Our target was a VRR-NUC domain-containing protein.

Target sequence: MTRMSESELREYRRRHPHLFPEPPAPAPAPAPSAGLPASATNGYASEADFQDAVVRALVERGWTVWQMYRGSQRGGSVWATKGIPDLFAFRAPGLLLWLELKQPGNRPSPAQLERHEELRRAGLPITVAWTLEQVLLAARALSLLVPDEVSP

Starting minibinder sequence: QFYYFNFKNPELFEAVSKFVRALEENPGDEGRVRSPLDDVVDVADDDDEGLVIFLIFLYNVVLRRRRRRQ

Predicted complex (target, then binder):
Amino acid sequence: MTRMSESELREYRRRHPHLFPEPPAPAPAPAPSAGLPASATNGYASEADFQDAVVRALVERGWTVWQMYRGSQRGGSVWATKGIPDLFAFRAPGLLLWLELKQPGNRPSPAQLERHEELRRAGLPITVAWTLEQVLLAARALSLLVPDEVSP
Amino acid sequence: QFYYFNFKNPELFEAVSKFVRALEENPGDEGRVRSPLDDVVDVADDDDEGLVIFLIFLYNVVLRRRRRRQ
Repeated sequence: MTRMSESELREYRRRHPHLFPEPPAPAPAPAPSAGLPASATNGYASEADFQDAVVRALVERGWTVWQMYRGSQRGGSVWATKGIPDLFAFRAPGLLLWLELKQPGNRPSPAQLERHEELRRAGLPITVAWTLEQVLLAARALSLLVPDEVSP
Repeated sequence: QFYYFNFKNPELFEAVSKFVRALEENPGDEGRVRSPLDDVVDVADDDDEGLVIFLIFLYNVVLRRRRRRQ
């Protein structure tokens, strides 16, 4: 019901054919990620500090956040899937977002890229982010799907 | 494929940021929102197709919601 009309989508597709290719062939290569250069900063001394700030900011904005990996001293295995993104965030009514966080100069590993492709093919939201602002933009965009409500 | 938010270049991030802000501030004015959306499309490459489709979908969700309020 709240969809782009067929004519509006056709017009965009006609104008920008490079953005609307035929359905992808089997086994597409993972998309490369340019990221931020190592000379840039996101204001955090480590990826762990960046991740802590992201979690706090999302929780403050009404998201529940599960940290897939936390802690540097894990001796045992609690899960076996390599490359799972750092965070899984979600909120009512069924909004979700997977998050891969990187310090400037770093890129997702090959295993992480494979997981991102799997999520993308399934239509599940995945964000690769080097700054808090990038994370919050994705969250804000998704939150616009929910009607405004007065909050106490 | 619709919800891939890879902000791999600053120009894409800025264009998407302007679009989202326009929806947040004036969702009932199609002209005010359409220009930022065109800027996103101009910067986007093949890997950004899912993001573009999502933003078009988002635009329609917000626009239709605003028209119901009238």

All structures and effects on binding were computed, and none was measured in an experiment.

The first design changed the binder's Val20 to Asn, and this was predicted to weaken binding severely. From the first helix, the valine had rested against the target's Leu137, Arg140 and Ala141. With asparagine, no reliable bound arrangement emerged. A polar amide was probably a poor match for that largely nonpolar patch, and the starting sequence remained the parent.

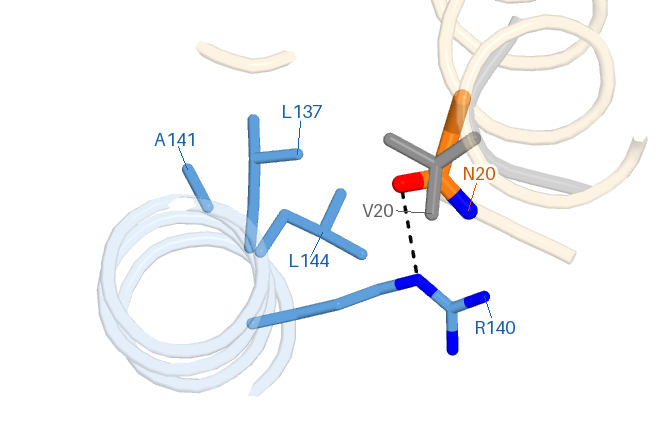
Val20 to Asn is shown near the target's Leu137, Arg140, Ala141 and Leu144, with the old side chain gray, the new one orange and target residues blue. Only one of the repeated predictions is pictured each time, with dashes for its possible hydrogen bonds; the discussion ignores those that don't recur across predictions.

Next came Asp45 to Glu, in a binder loop, which left predicted binding essentially unchanged. Neither acid made lasting contact with the target. The binder shifted, bringing its Phe2 against the target's Arg120 and its Asn6 against Trp130, but with no net benefit, so the substitution was dropped.

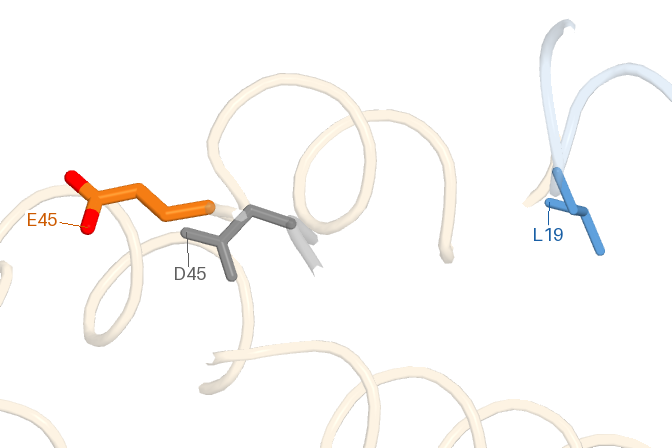
Asp45 to Glu is shown with the target's Leu19.

Glu24 to Tyr, in the first helix, was computed to be unfavorable. The glutamate had formed a salt bridge with the target's Arg140 and touched Leu144. In a shifted pose, tyrosine lay against both and hydrogen-bonded to the arginine's backbone. Those contacts apparently could not make up for the lost charge pair, so glutamate stayed.

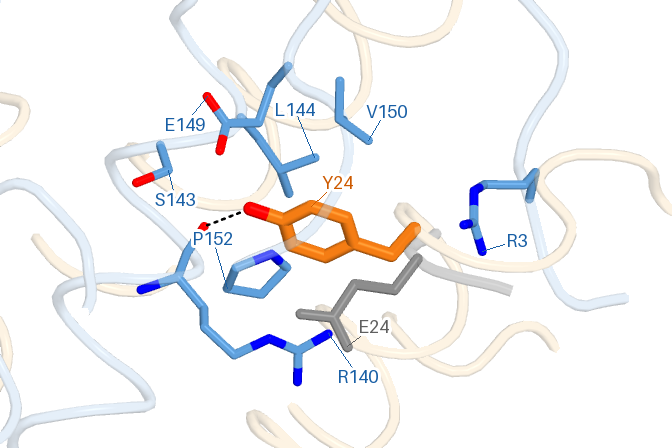
Glu24 to Tyr is shown with nearby target residues, including Arg140, Ser143 and Leu144.

Changing Phe7 to Leu was predicted to diminish binding. This loop residue had contacted the target's Gln134 and Leu137, whereas leucine reached only Gln134. The binder also moved, and its neighboring strand lost packing against the target's Arg120, Pro125 and Ile126. The larger, flat ring may have helped hold that strand in position, and it was retained.

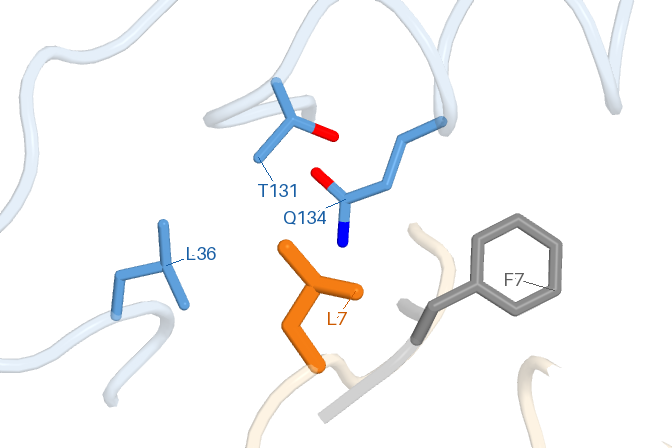
Phe7 to Leu is shown with the target's Leu36, Thr131 and Gln134.

One position along, Lys8 to Ala was predicted to strengthen binding. The lysine had only grazed the target's Ala34 and Gly35. Alanine settled against Gly35 and Trp130, and the binder's Phe7 gained contact with the target's Ala138, although its Ser17 lost packing on Leu137. Removing a long, charged side chain probably let the loop sit closer. This became the parent sequence.

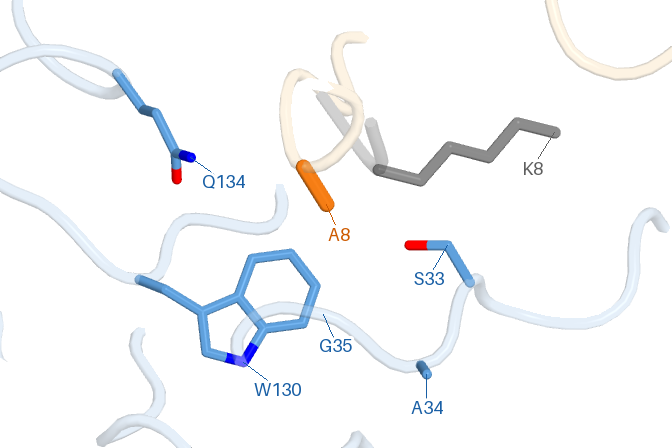
Lys8 to Ala is shown with the target's Ser33, Ala34, Gly35, Trp130 and Gln134.

On that background, Phe7 to Tyr was computed to be strongly unfavorable. Tyrosine preserved a backbone hydrogen bond with the target's Gln134 and the packing on Gln134 and Leu137, but lost Ala138. The pose shifted, and the binder's Val41 left the target's Tyr12 and His16. The added hydroxyl may have been hard to accommodate in a snug, nonpolar site. Phenylalanine stayed.

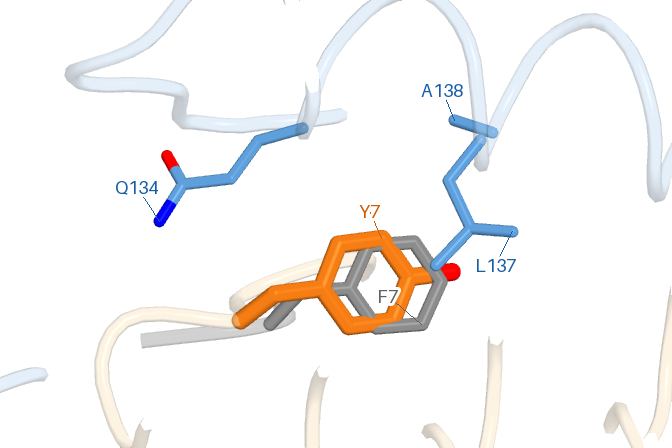
Phe7 to Tyr is shown with the target's Gln134, Leu137 and Ala138.

Tyr3 to Pro, in the binder's first strand, was predicted to boost binding. Tyrosine had touched the target's Gly123, Leu124, Pro125 and Leu142 and made a backbone hydrogen bond with Ile126. Proline merely brushed Pro125 and Ile126, so its own contacts did not explain the gain. As the pose shifted, however, the binder's Phe2 moved onto the target's Pro125, Leu142 and Leu145. Proline's restricted backbone may have favored that rearrangement, and this design became the parent sequence.

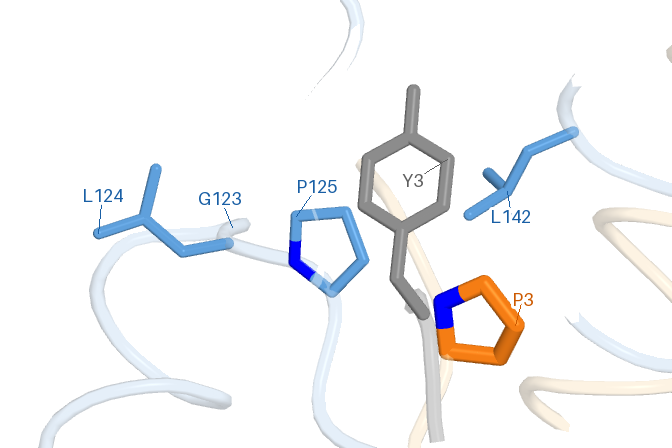
Tyr3 to Pro is shown with the target's Gly123, Leu124, Pro125 and Leu142.

The next design combined Phe2 to Gly, Ser17 to Ala, Asn26 to Asp and Arg68 to Ala, and it was computed to be favorable. Position 2 gave up its new packing for a backbone hydrogen bond with the target's Arg120. Ala17 packed on the target's Leu137, which serine had scarcely reached, while positions 26 and 68 made no steady contact before or after. Elsewhere, the binder's Asp47 gained a salt bridge with Arg120, and its Pro3 settled on Pro125. No single substitution could be credited, and all four entered the parent sequence.

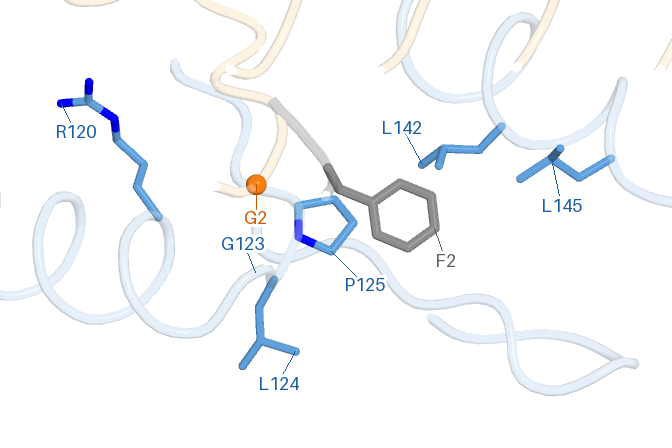
Phe2 to Gly is shown with the target's Arg120, Gly123, Leu124, Pro125, Leu142 and Leu145.

Together, Phe5 to Ile, Ala8 to Phe, Asp46 to Ile and Val62 to Ile were predicted to weaken binding greatly. Ile5 kept the strand's backbone bonds to the target's Ile126 and Val128 but lost the ring's reach to Leu97 and Leu142. Phe8 spread over the target's Pro32, Pro108, Val128 and Trp130, Ile62 met Leu144, and Ile46 made no lasting contact. The binder's Tyr4 also lost its hydrogen bond to the target's His116, and Asp47 its salt bridge. The added nonpolar contacts apparently did not compensate, and the set was discarded.

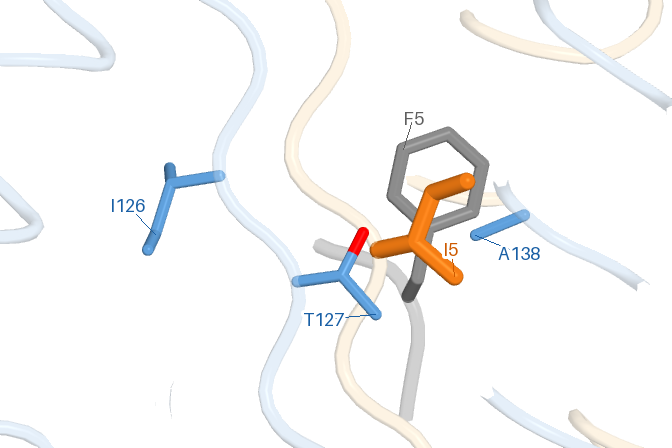
Phe5 to Ile is shown with the target's Ile126, Thr127 and Ala138.

Ala8 to Pro, Val20 to Ile, Phe54 to Leu and Arg69 to His came as a group, and predicted binding was sharply diminished. Pro8 added contact with the target's Ser33, and Ile20 with Leu144. In the third helix, however, Phe54 had covered the target's Ala141, Leu142 and Leu145, and leucine retained only Leu145. His69 lacked the arginine's salt bridge to the target's Asp148. Either loss could have contributed, and the parent sequence was kept.

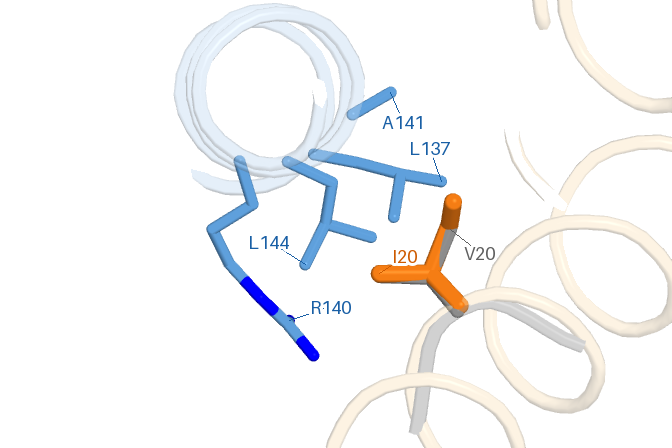
Val20 to Ile is shown with the target's Leu137, Arg140, Ala141 and Leu144.

On its own, Val20 to Ile was computed to be neutral, and it was not adopted. Isoleucine kept the valine's contacts with the target's Leu137, Arg140 and Ala141 and extended to Leu144. The site thus seemed to accept a slightly larger nonpolar residue, in contrast to polar asparagine. This also suggested that the preceding decline involved the other substitutions.

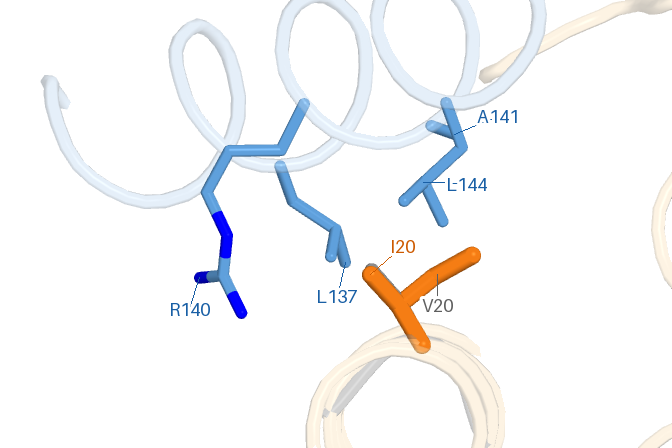
The single substitution Val20 to Ile is shown with the target's Leu137, Arg140, Ala141 and Leu144.

Phe57 to Tyr, in the third helix, made little difference to predicted binding. Both rings lay against the target's Leu145. Unlike position 7, this site apparently had room for a hydroxyl, though it gained nothing from one, and the parent sequence stood.

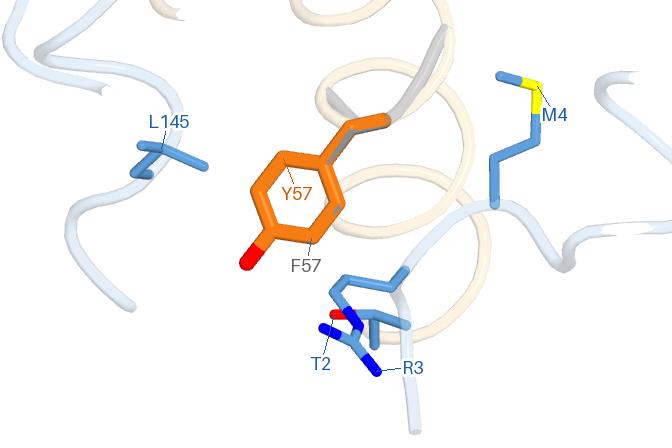
Phe57 to Tyr is shown with the target's Thr2, Arg3, Met4 and Leu145.

With Ala8 to Gly, predicted binding held about level. Alanine's packing on the target's Gly35 and Trp130 faded to glancing contact, while the binder's Phe7 gained a backbone hydrogen bond with the target's Val128. The earlier benefit here may therefore have come more from removing lysine than from the methyl group itself. Alanine was retained.

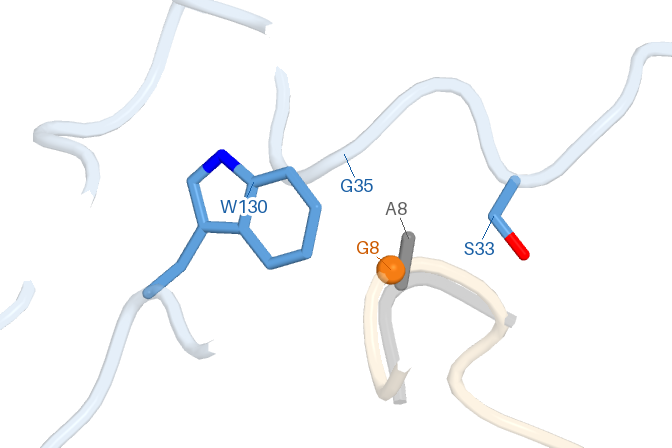
Ala8 to Gly is shown with the target's Ser33, Gly35 and Trp130.

A design carrying Phe5 to Thr, Arg21 to Tyr, Glu24 to Leu and Asp46 to Glu was computed to be unfavorable. Threonine maintained the strand pairing but packed only on the target's Thr127, giving up Leu97, Ala138 and Leu142. Leu24 touched the target's Arg140 and Leu144 but could not form a salt bridge. Positions 21 and 46 went from marginal contact to no steady contact, and the binder's Asp47 lost its charge pair with the target's Arg120. The cost could not be apportioned, and none was kept.

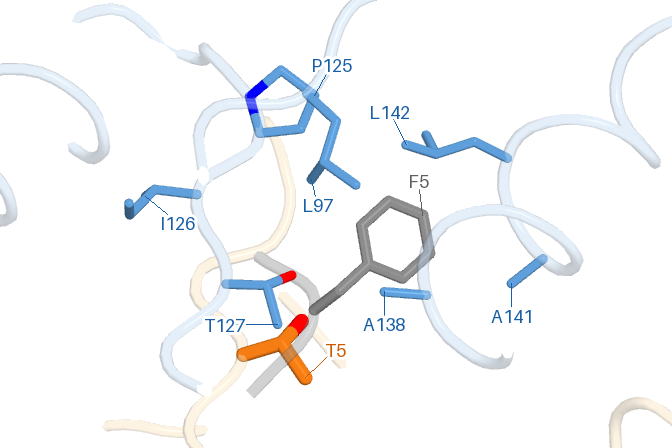
Phe5 to Thr is shown with target residues including Leu97, Thr127, Ala138 and Leu142.

Combining Phe5 to Met, Asp47 to Ser, Leu58 to His and Arg65 to Val was predicted to weaken binding markedly. Methionine preserved most of the ring's contacts, missing only the target's Leu97, but Ser47 lost hold of Arg120. His58 kept only Leu145 from the leucine's patch of Ala141, Leu144 and Leu145. Val65 lost the arginine's hydrogen bonds to the target backbone at Leu144 and Val146, along with its salt bridge to Asp148. The third helix had probably lost too much of its grip, and the parent sequence stayed.

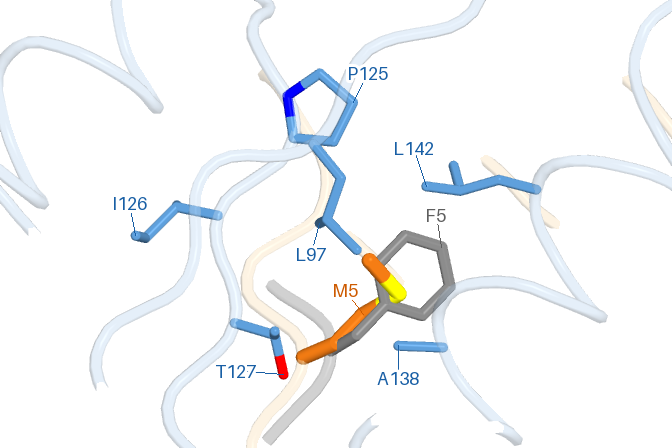
Phe5 to Met is shown with target residues including Leu97, Thr127, Ala138 and Leu142.

For Asn6 to Leu, the computed effect was negligible. Asparagine in this loop had rested on the target's Trp130, and leucine touched Val128 as well. The position seemed to tolerate either a polar or a nonpolar side chain, and the substitution was set aside.

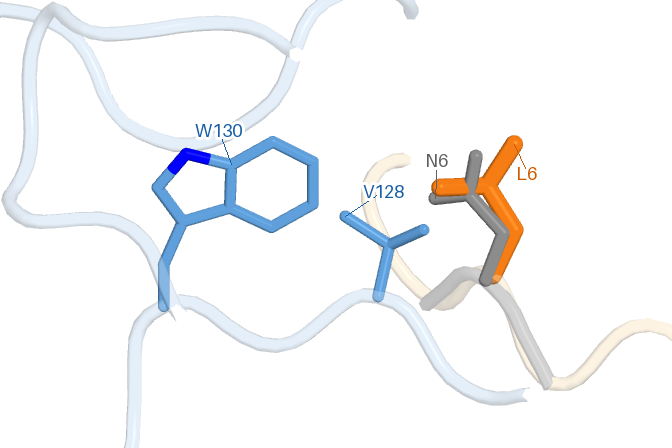
Asn6 to Leu is shown with the target's Val128 and Trp130.

Phe54 to Ile was computed to be highly unfavorable. The ring had spanned the target's Ala141, Leu142 and Leu145, whereas isoleucine made no stable contact. The binder's Tyr4 also came away from the target's His116, and its Glu24 from Leu144. Taken with the reduced contact of leucine here, this suggested that an aliphatic side chain could not match the ring's reach. Phenylalanine was kept.

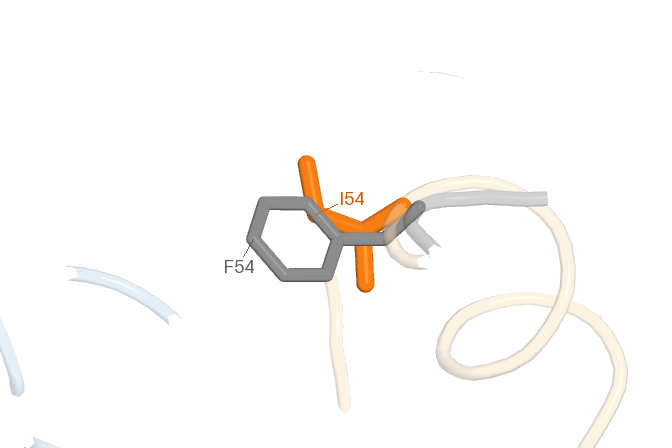
Phe54 to Ile is shown, with no target residue near enough to be drawn.

At the binder's amino terminus, Gln1 to Lys neither strengthened nor weakened predicted binding appreciably. Glutamine had skimmed the target's Arg120 and Gly123. Lysine formed a salt bridge with Glu117 but also lay against the positively charged Arg120. Attraction and repulsion may have canceled, and glutamine remained.

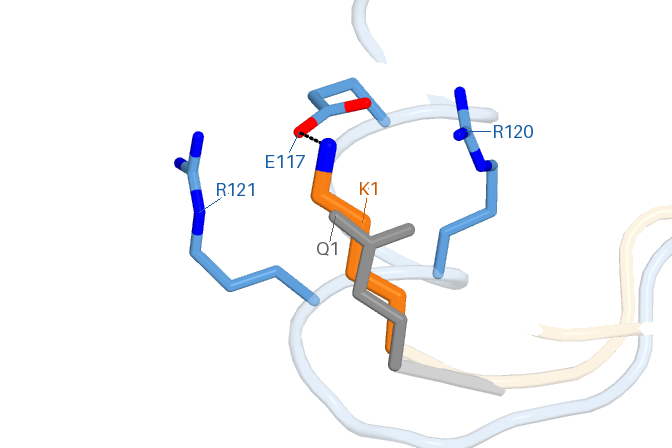
Gln1 to Lys is shown with the target's Glu117, Arg120 and Arg121.

Tyr4 to Glu, Phe5 to Leu, Phe7 to Val and Glu24 to Asp were jointly predicted to diminish binding drastically. The binder adopted a different pose. Position 4 lost the target's His116, Arg120, Ile126 and Val128, and Leu5 lost the strand pairing, touching Leu132 instead. Val7 only grazed the target's Glu133, and Asp24 had no salt bridge. Removing three aromatic side chains at once probably undid the original binding mode, though their separate effects were unresolved. The design was not carried forward.

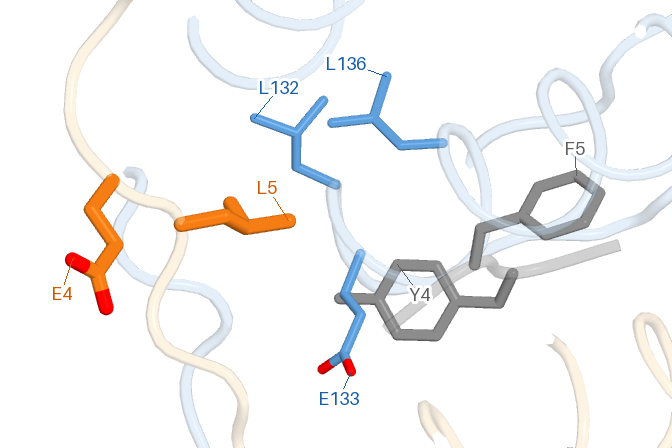
Phe5 to Leu and Tyr4 to Glu are shown with the target's Leu132, Glu133 and Leu136.

The best design overall carried Phe2 to Gly, Tyr3 to Pro, Lys8 to Ala, Ser17 to Ala, Asn26 to Asp and Arg68 to Ala. It was predicted to bind far more strongly than the starting sequence, with a confidently modelled interface.

Its sequence was: QGPYFNFANPELFEAVAKFVRALEEDPGDEGRVRSPLDDVVDVADDDDEGLVIFLIFLYNVVLRRRRARQ

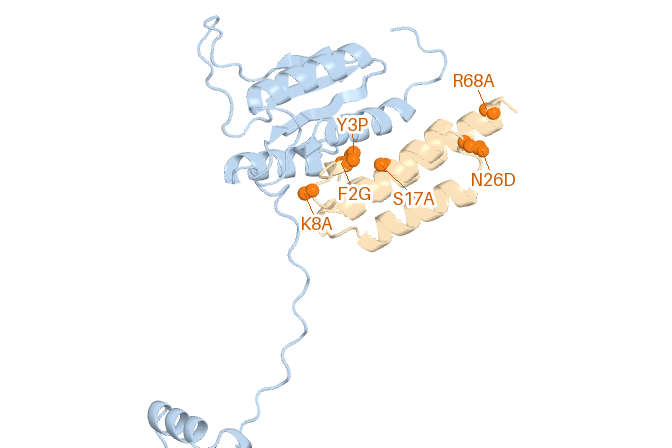
The whole final complex is shown with the target pale blue, the binder pale orange and the side chains that differ from the start as orange spheres.

So what did this target want? The predictions favored a binder strand paired with the target's Ile126 and Val128, alongside nonpolar cover for its helix from Leu137 to Leu145. Phenylalanine was preferred at binder positions 7 and 54. Tyr4 and Phe5 also appeared important, although they were only replaced in combinations. Position 20 called for a nonpolar residue such as valine or isoleucine, and Phe13, Val16, Leu23, Phe57, Leu58 and Val61 completed the modelled packing.

Around that core, the predictions favored a small residue at binder position 8, proline at 3, and glutamate at 24 facing the target's Arg140. The best design also paired its Asp47 with the target's Arg120, and its Arg65 and Arg69 with Asp148, though these pairs were never tested singly. The predictions argued against a polar amide at position 20, a hydroxyl on the ring at 7, and smaller aliphatic replacements for the key rings. Extra contacts alone were often not enough to strengthen predicted binding.